A loop tryptophan, with two phenylalanines nearby, marks the site on nicotinamide riboside kinase 1 from Cacopsylla melanoneura where a 94-residue helical minibinder is modelled. All structures and binding outcomes here are computed predictions, not measurements.

Target sequence: MSSSTPPEIETPPTTGSGTKPLCLIVGLSGVTNGGKTTLSNKLAAHYPPGVVEILLLDDYFWTDTNKLDYLQEVKHWDFDKMGALNFDGFYRDVLAKIDKLTTSPNSSPPHILILDGFLLFNEPRLLAVCHLRYDFSLPYEVAKHRRETRFYDPPDVPGYFEAVAWPAYLKHSRDIEALKRQEGIVTIDGTEEGEKIFCRVLNDVECALSGR

Starting binder: MSEKFREIEREFEEFLRSEEMRSLLRQFAETGDEKYLHLFIFTVRQAFRKFRRRYRFSEEEYREFRRYLRRIVVEFFARFNRDDGYLEFLEERL

Co-folded model of the target and the binder:
């Protein structure tokens, strides 16, 4: 009755003789400051220019006050919920990018599309489009420390991380936990050395590109 | 350095002058409700992060970049709100 075989590696078909553009879609989801950007940058630097493209969920926050919830207790908008993001717009842009990359008459090199977003896998359409799926995690104290010491950005308003961002992360992490085994989501320990994470993911990417 | 910032400056000024951004500052000026200021600041910070990623700024480059564009934001804000009390607040949050 059921073919209960675990999902085979969802690698694209072998390139054989018929397929010229090959677009491998790599999803990076999970904790903010967990290492997603570092991994994305290392992958982009490893391949020739134009091979890796990155779409960021962080570019799709609503700016319409009618779409957002203001939290009086912290005197700030809640940017850490599904409703804060224009998922329809992001998904539409993802599909358009895939179409553009797969219809190119370019015979080499392969294309890699990275989708990067802290809530990426909480949206089923985005989870489904990925060939490789990585969910980043951190312990509370490491996440808090990284967020407080991220030199590139001004700090959060007082209390926002503790009252809003971290509880939301925990909730969203629980929401996808049951899906991890079923959907082949690999958990990345964001406390691991970035080079170690990169080498592991690069190996997966290379296997997917070559061995489909 | 200056040529990269000049091109970004043009794009950033178009973003700031958009009806969306002007509407936030107008509503803040008319109501005094800080939620509009908070969304304005968030949206500016998102724009800064976009440029940081696009140009792959180093720490020092990004610090200089933010300082450079922050001046523009402050001047733009002043067209809607003459209360100097917000200038330090903007510099701290941007």
């Amino acid at each position: 009755m059921s073919s209960s075989t675990p999902p085979e590696i969802e690698t694209p078909p072998t390139t054989g003789s018929g397929t010229k553009p090959l677009c491998l879609i790599v999803g990076l989801s999970g904790v903010t400051n967990g290492g997603k950007t570092t991994l994305s940058n290392k992958l982009a630097a490893h391949y020739p220019p134009g091979v890796v493209e990155i779409l960021l969920l962080d570019d799709y926050f609503w700016t319409d006050t009618n779409k957002l919830d203001y939290l009086q207790e912290v005197k700030h908008w809640d940017f850490d919920k599904m409703g804060a993001l224009n998922f329809d717009g992001f998904y539409r842009d993802v599909l358009a990018k895939i179409d553009k990359l797969t219809t190119s008459p370019n015979s080499s090199p392969p294309h890699i599309l990275i989708l990067d977003g802290f809530l990426l896998f909480n949206e089923p359409r985005l989870l489904a489009v990925c060939h490789l799926r990585y969910d980043f995690s951190l312990p509370y104290e490491v996440a808090k420390h990284r967020r407080e010491t991220r030199f590139y950005d001004p700090p959060d308003v007082p209390g926002y991380f503790e009252a809003v961002a971290w509880p939301a992360y925990l909730k969203h992490s629980r929401d996808i936990e049951a899906l991890k085994r079923q959907e082949g989501i690999v958990t990345i320990d964001g406390t691991e050395e970035g080079e170690k994470i990169f080498c592991r993911v690069l190996n997966d990417v290379e296997c997917a590109l070559s061995g489909r | 350095m200056s040529e990269k910032f000049r091109e970004i400056e043009r794009e950033f000024e178009e973003f700031l002058r958009s009806e969306e951004m002007r509407s936030l500052l107008r509503q803040f000026a008319e109501t005094g409700d800080e939620k509009y200021l908070h969304l304005f600041i968030f949206t500016v910070r998102q724009a800064f992060r976009k440029f940081r990623r696009r140009y792959r700024f180093s720490e020092e480059e990004y610090r200089e970049f933010r300082r450079y564009l922050r001046r523009i934001v402050v001047e733009f804000f002043a067209r809607f709100n003459r209360d100097d009390g917000y200038l330090e607040f903007l510099e701290e949050r941007l």

Each step mutates the binder and is compared with the baseline, the best design so far.

What does Glu20→Asp/His38→Gln do? Glu20 in binder helix 2 hydrogen-bonds to target Thr63, and His38 in helix 3 to target Tyr70 and the Lys75 backbone.

Result: Predicted affinity holds about level, and the baseline stays. Asp20 keeps the Thr63 bond. Gln38 bonds to the target's Lys75 and Trp77 backbones, perhaps offsetting the lost Tyr70 bond.

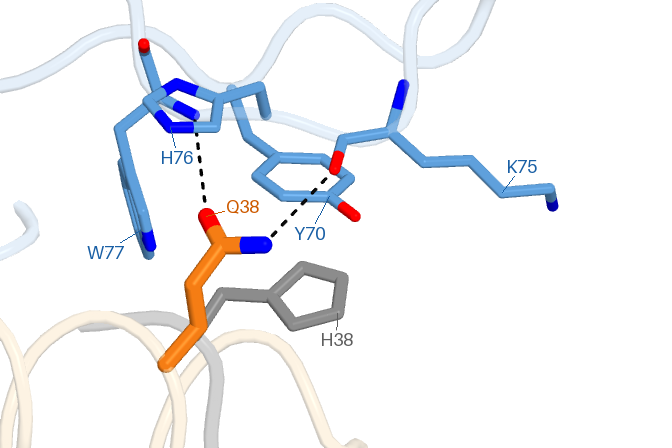
His38→Gln near target Tyr70, Lys75 and Trp77, with the old side chain gray, the new one orange and target residues blue. The close-ups each come from a single predicted structure, whose polar contacts are dashed; the text counts only contacts that most of the models share.

How does Leu39→Tyr/Arg66→Tyr fare? Leu39 in helix 3 nestles among target Thr63, Leu68, Trp77 and Phe79, while Arg66 in helix 4 grazes the target's Phe151–Pro154 stretch.

Result: Predicted affinity falls sharply, and both mutations are dropped. Tyr39 bonds to the target's Trp62 backbone and Tyr66 meets target Tyr152, but binder Glu20, Tyr36 and Thr43 lose interactions with target Thr63 and Thr65. The bulkier Tyr39 may crowd that region.

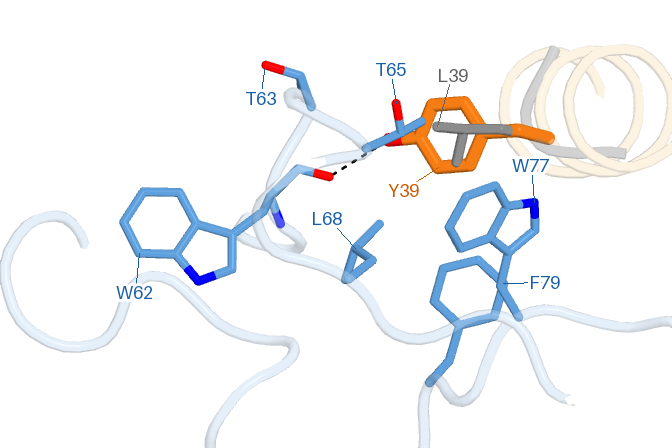
Leu39→Tyr among target Trp62, Thr63, Leu68, Trp77 and Phe79.

What follows from Lys35→Leu/Tyr62→Val? Lys35 in helix 3 lies against target Tyr70 and Trp77, with a backbone hydrogen bond to the latter. Tyr62 in helix 4 rests on target Tyr152.

Result: A large fall in predicted affinity leaves the baseline in place. The variant cannot be positioned reliably, so there are no new contacts to explain it.

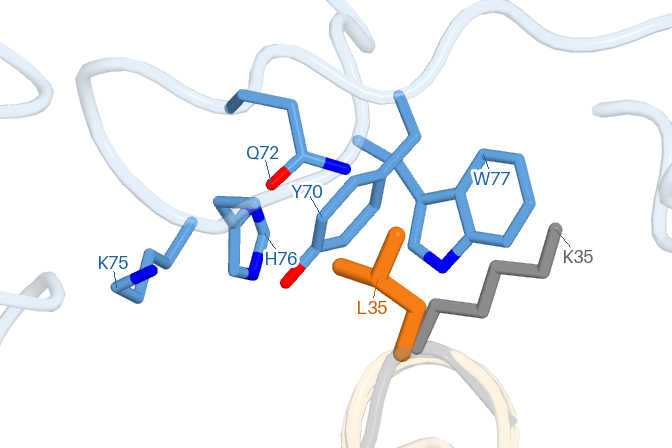
Lys35→Leu overlaid on the earlier design's pose, near target Tyr70 and Trp77.

What about Lys35→Val/Leu94→Trp? The same lysine beside target Tyr70 and Trp77 changes, along with the binder's last residue, which brushes target Pro154.

Result: Predicted affinity again falls steeply, with no dependable binding arrangement, and the pair is discarded. Both variants remove Lys35, suggesting that its long, charged side chain suits the aromatic rings, though neither tests it alone.

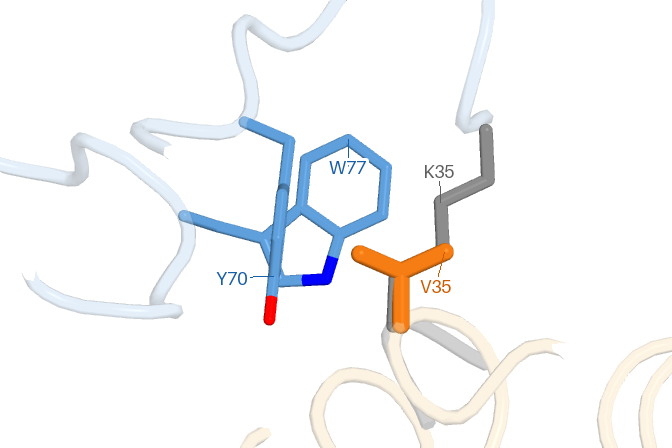
Lys35→Val overlaid on the earlier design's pose, beside target Tyr70 and Trp77.

What happens with Phe42→Ile/Gln46→Arg? In helix 3, Phe42 contacts target Phe61 and Phe79, and Gln46 hydrogen-bonds to the backbone of target Asp58.

Result: Predicted affinity rises, making this the baseline. Ile42 retains Phe79, while Arg46 lies against both phenylalanines, although binder His38 loses its hydrogen bonds. The smaller isoleucine may make room for arginine, whose flat, positive tip suits aromatic faces, but their contributions cannot be separated.

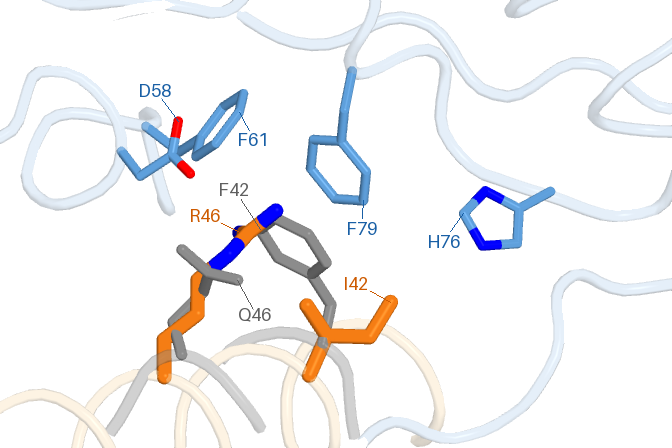
Phe42→Ile/Gln46→Arg with target Asp58, Phe61 and Phe79.

Where does Ile42→Gln/Thr43→Asn lead? These helix 3 neighbours touch target Phe79 and Thr63, respectively.

Result: Predicted affinity falls, so neither is kept. Both contacts persist, and Asn43 adds a bond to the Thr63 backbone. A plausible cost is placing glutamine's polar amide against the nonpolar ring of Phe79.

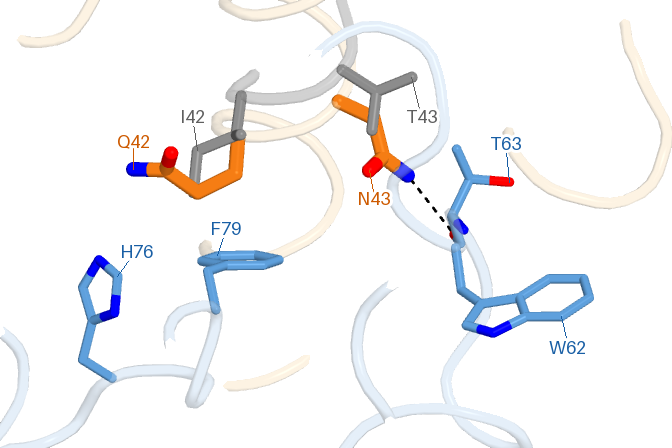
Ile42→Gln/Thr43→Asn beside target Thr63 and Phe79.

What comes of Leu24→Gln/His38→Gln? Leu24 in helix 2 only skims target Thr63 and Thr65, and His38 now has little contact with target Tyr70 and Lys75.

Result: Predicted affinity rises, and both mutations join the baseline. Gln24 bonds to the Thr63 backbone, while Gln38 bonds to the Lys75 backbone and touches target His76. Binder Gln27 gains a bond to Thr65 as Glu20 loses its bond to Thr63. Pairing amides with available backbone groups probably helps. Gln38 brings no evident gain in the first step, but there it replaces a histidine that is already bonded.

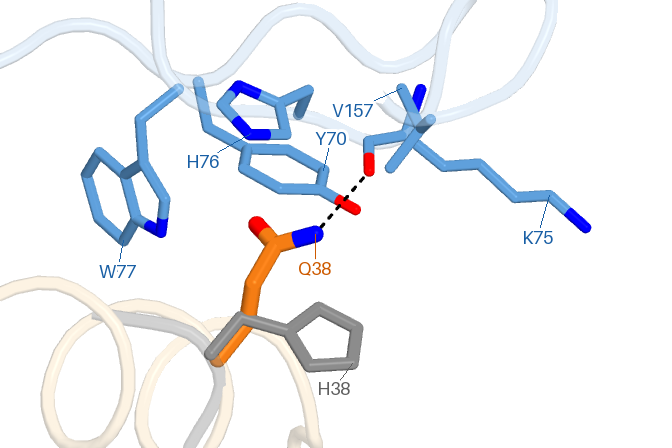
His38→Gln near target Tyr70, Lys75 and His76.

Does Glu20→Asp/Thr43→Asn make a difference? Glu20 sits against target Thr63 and Asp64, and Thr43 against Thr63.

Result: Predicted affinity is essentially unchanged, and the baseline stands. Asp20 bonds to Thr63 and the Asp64 backbone, but repulsion from Asp64's negative charge may cancel the benefit. Asn43 keeps its contact and appears tolerated, pointing toward Gln42 as the earlier liability.

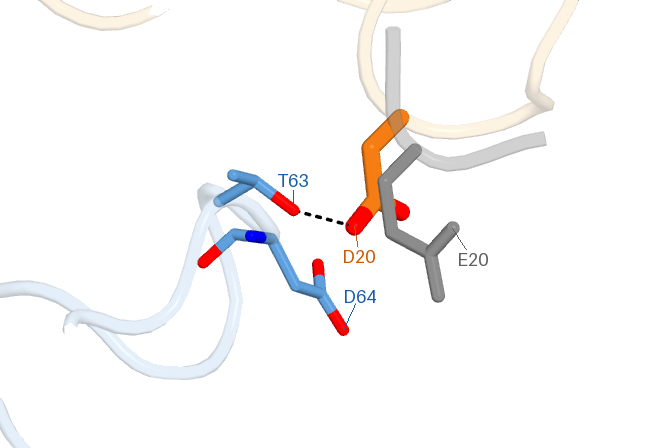
Glu20→Asp beside target Thr63 and Asp64.

And Glu20→Asp/Arg45→Leu? Glu20 borders target Thr63 and Asp64, while Arg45 in helix 3 forms a salt bridge with target Asp153 and touches Pro154.

Result: Neither is adopted, as predicted affinity stays about the same. Asp20 repeats its mix of hydrogen bonds and like-charge proximity. Leu45 retains Pro154 without the salt bridge, which may be worth little if exposed to water.

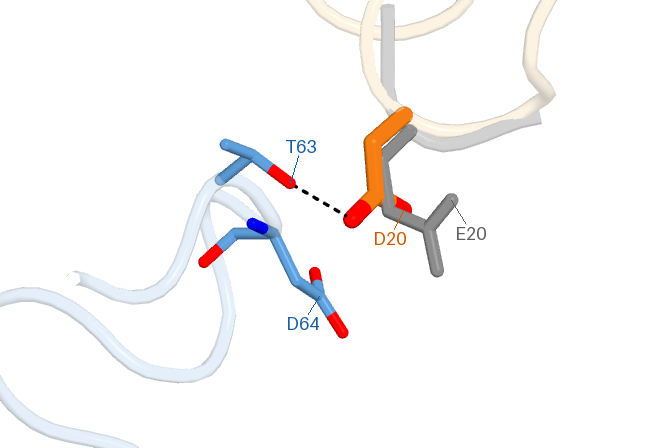
Glu20→Asp with target Thr63 and Asp64.

What is the effect of Ile41→Val/Asp84→Pro? Neither Ile41 in helix 3 nor Asp84 in helix 5 touches the target consistently.

Result: Predicted affinity hardly moves, and the baseline remains. Binder Arg45 loses contact with target Pro154, but neither new residue engages the target, which probably explains the indifference.

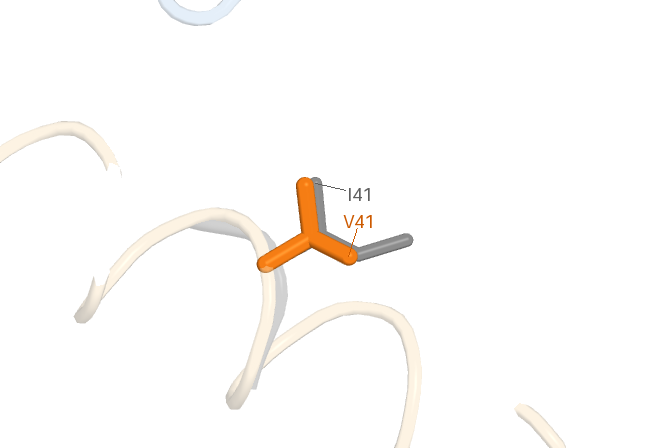
Ile41→Val, with no target residue near enough to draw.

How does the binder respond to Gln27→Leu/Arg45→Leu? Gln27 in helix 2 hydrogen-bonds to target Thr65, and Arg45 pairs with target Asp153.

Result: With predicted affinity roughly level, the pair is set aside. Leu27 still touches Thr65 and Leu45 touches target Pro154, so nonpolar contact may substitute for the lost polar interactions.

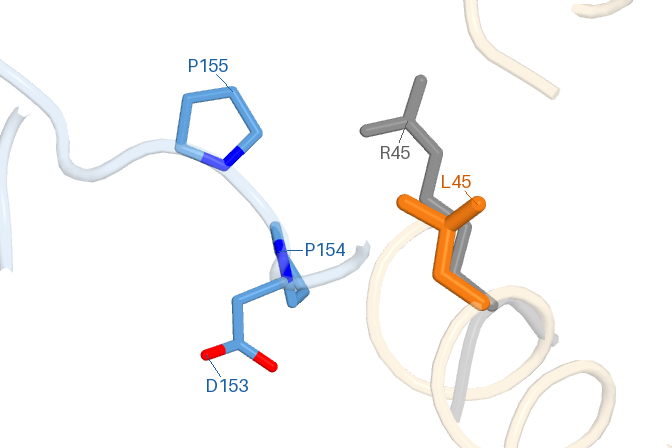
Arg45→Leu near target Asp153, Pro154 and Pro155.

What does Arg45→Lys/Arg49→Leu bring? Both helix 3 arginines engage target Asp153, Arg45 through its salt bridge and Arg49 by bonding to that residue's backbone.

Result: Predicted affinity is much the same, and nothing carries forward. Lys45 preserves the salt bridge, while Leu49 scarcely reaches Asp153, suggesting that the backbone bond is dispensable.

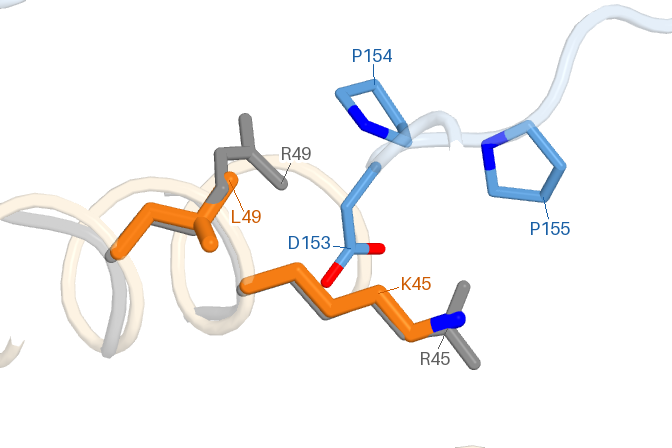
Arg45→Lys/Arg49→Leu beside target Asp153 and Pro154.

How does Gln27→Lys/Arg45→Leu compare? It replaces the glutamine bonded to target Thr65 and the arginine paired with target Asp153.

Result: There is no clear change in predicted affinity, so the baseline holds. Lys27 hydrogen-bonds to target Thr65 and Asn66, and Leu45 rests against target Asp153 and Pro154. Both positions seem to accept varied chemistry.

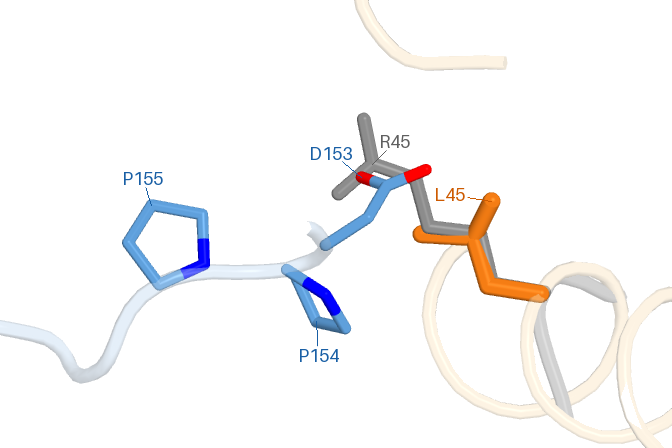
Arg45→Leu alongside target Asp153 and Pro154.

What if the mutations are Glu20→Asp/Arg49→Lys? Glu20 contacts target Thr63 and Asp64, and Arg49 bonds to the target's Asp153 backbone.

Result: Predicted affinity remains similar, and neither is retained. Lys49 forms a salt bridge with Asp153 and touches target Tyr152, while Asp20 again gains hydrogen bonds beside a like charge. The added contacts bring no apparent net benefit.

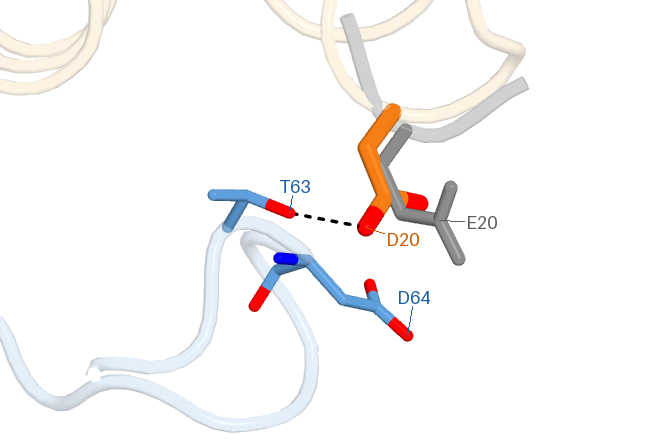
Glu20→Asp next to target Thr63 and Asp64.

How does Tyr36→Gln/Gln38→Leu turn out? In helix 3, Tyr36 leans on target Thr65 and Trp77, while Gln38 bonds to the target's Lys75 backbone and touches His76.

Result: Predicted affinity falls, and the baseline is kept. Gln36 loses Trp77 and only grazes Thr65. Leu38 contacts His76 and Trp77, but its side chain cannot hydrogen-bond. The missing ring, the missing bond or both could be responsible.

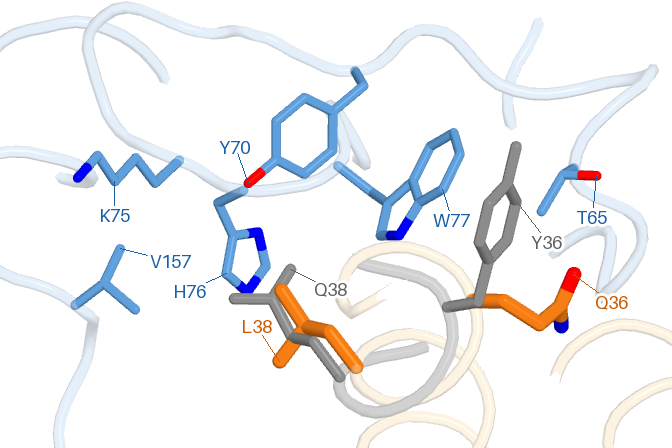
Tyr36→Gln/Gln38→Leu with target Thr65, Lys75, His76 and Trp77.

The best design overall comes from the seventh step and carries Leu24→Gln/His38→Gln/Phe42→Ile/Gln46→Arg.

Final binder: MSEKFREIEREFEEFLRSEEMRSQLRQFAETGDEKYLQLFIITVRRAFRKFRRRYRFSEEEYREFRRYLRRIVVEFFARFNRDDGYLEFLEERL

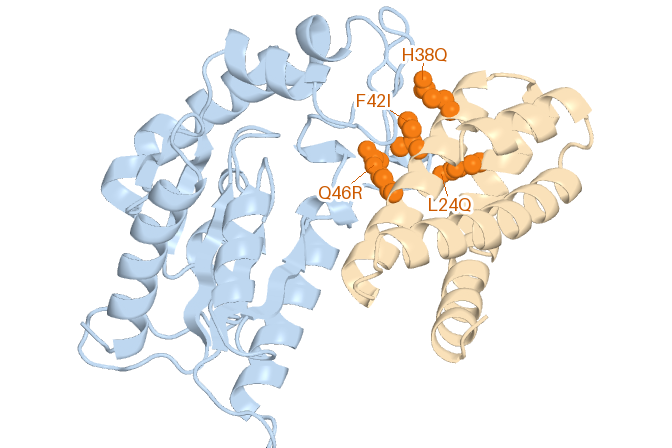
The final complex, with the target pale blue, the binder pale orange and side chains that differ from the start as orange spheres.

The predictions favor a binder whose helix 3 covers the target's aromatic residues: Lys35 against Tyr70 and Trp77, Tyr36 against Trp77, nonpolar Leu39 and Ile42 against Phe79, and Arg46 across Phe61 and Phe79. Around that core, they favor glutamines at binder positions 24 and 38, bonding to the target's Thr63 and Lys75 backbones. Binder positions 20, 27, 43, 45 and 49 are more permissive, and extra polar contacts there yield no clear predicted gain.

Because the mutations come in pairs, the cautions are inferences: avoid replacing Lys35 with a branched nonpolar residue, enlarging Leu39, making position 42 polar, or removing the ring at 36 together with the hydrogen bond at 38.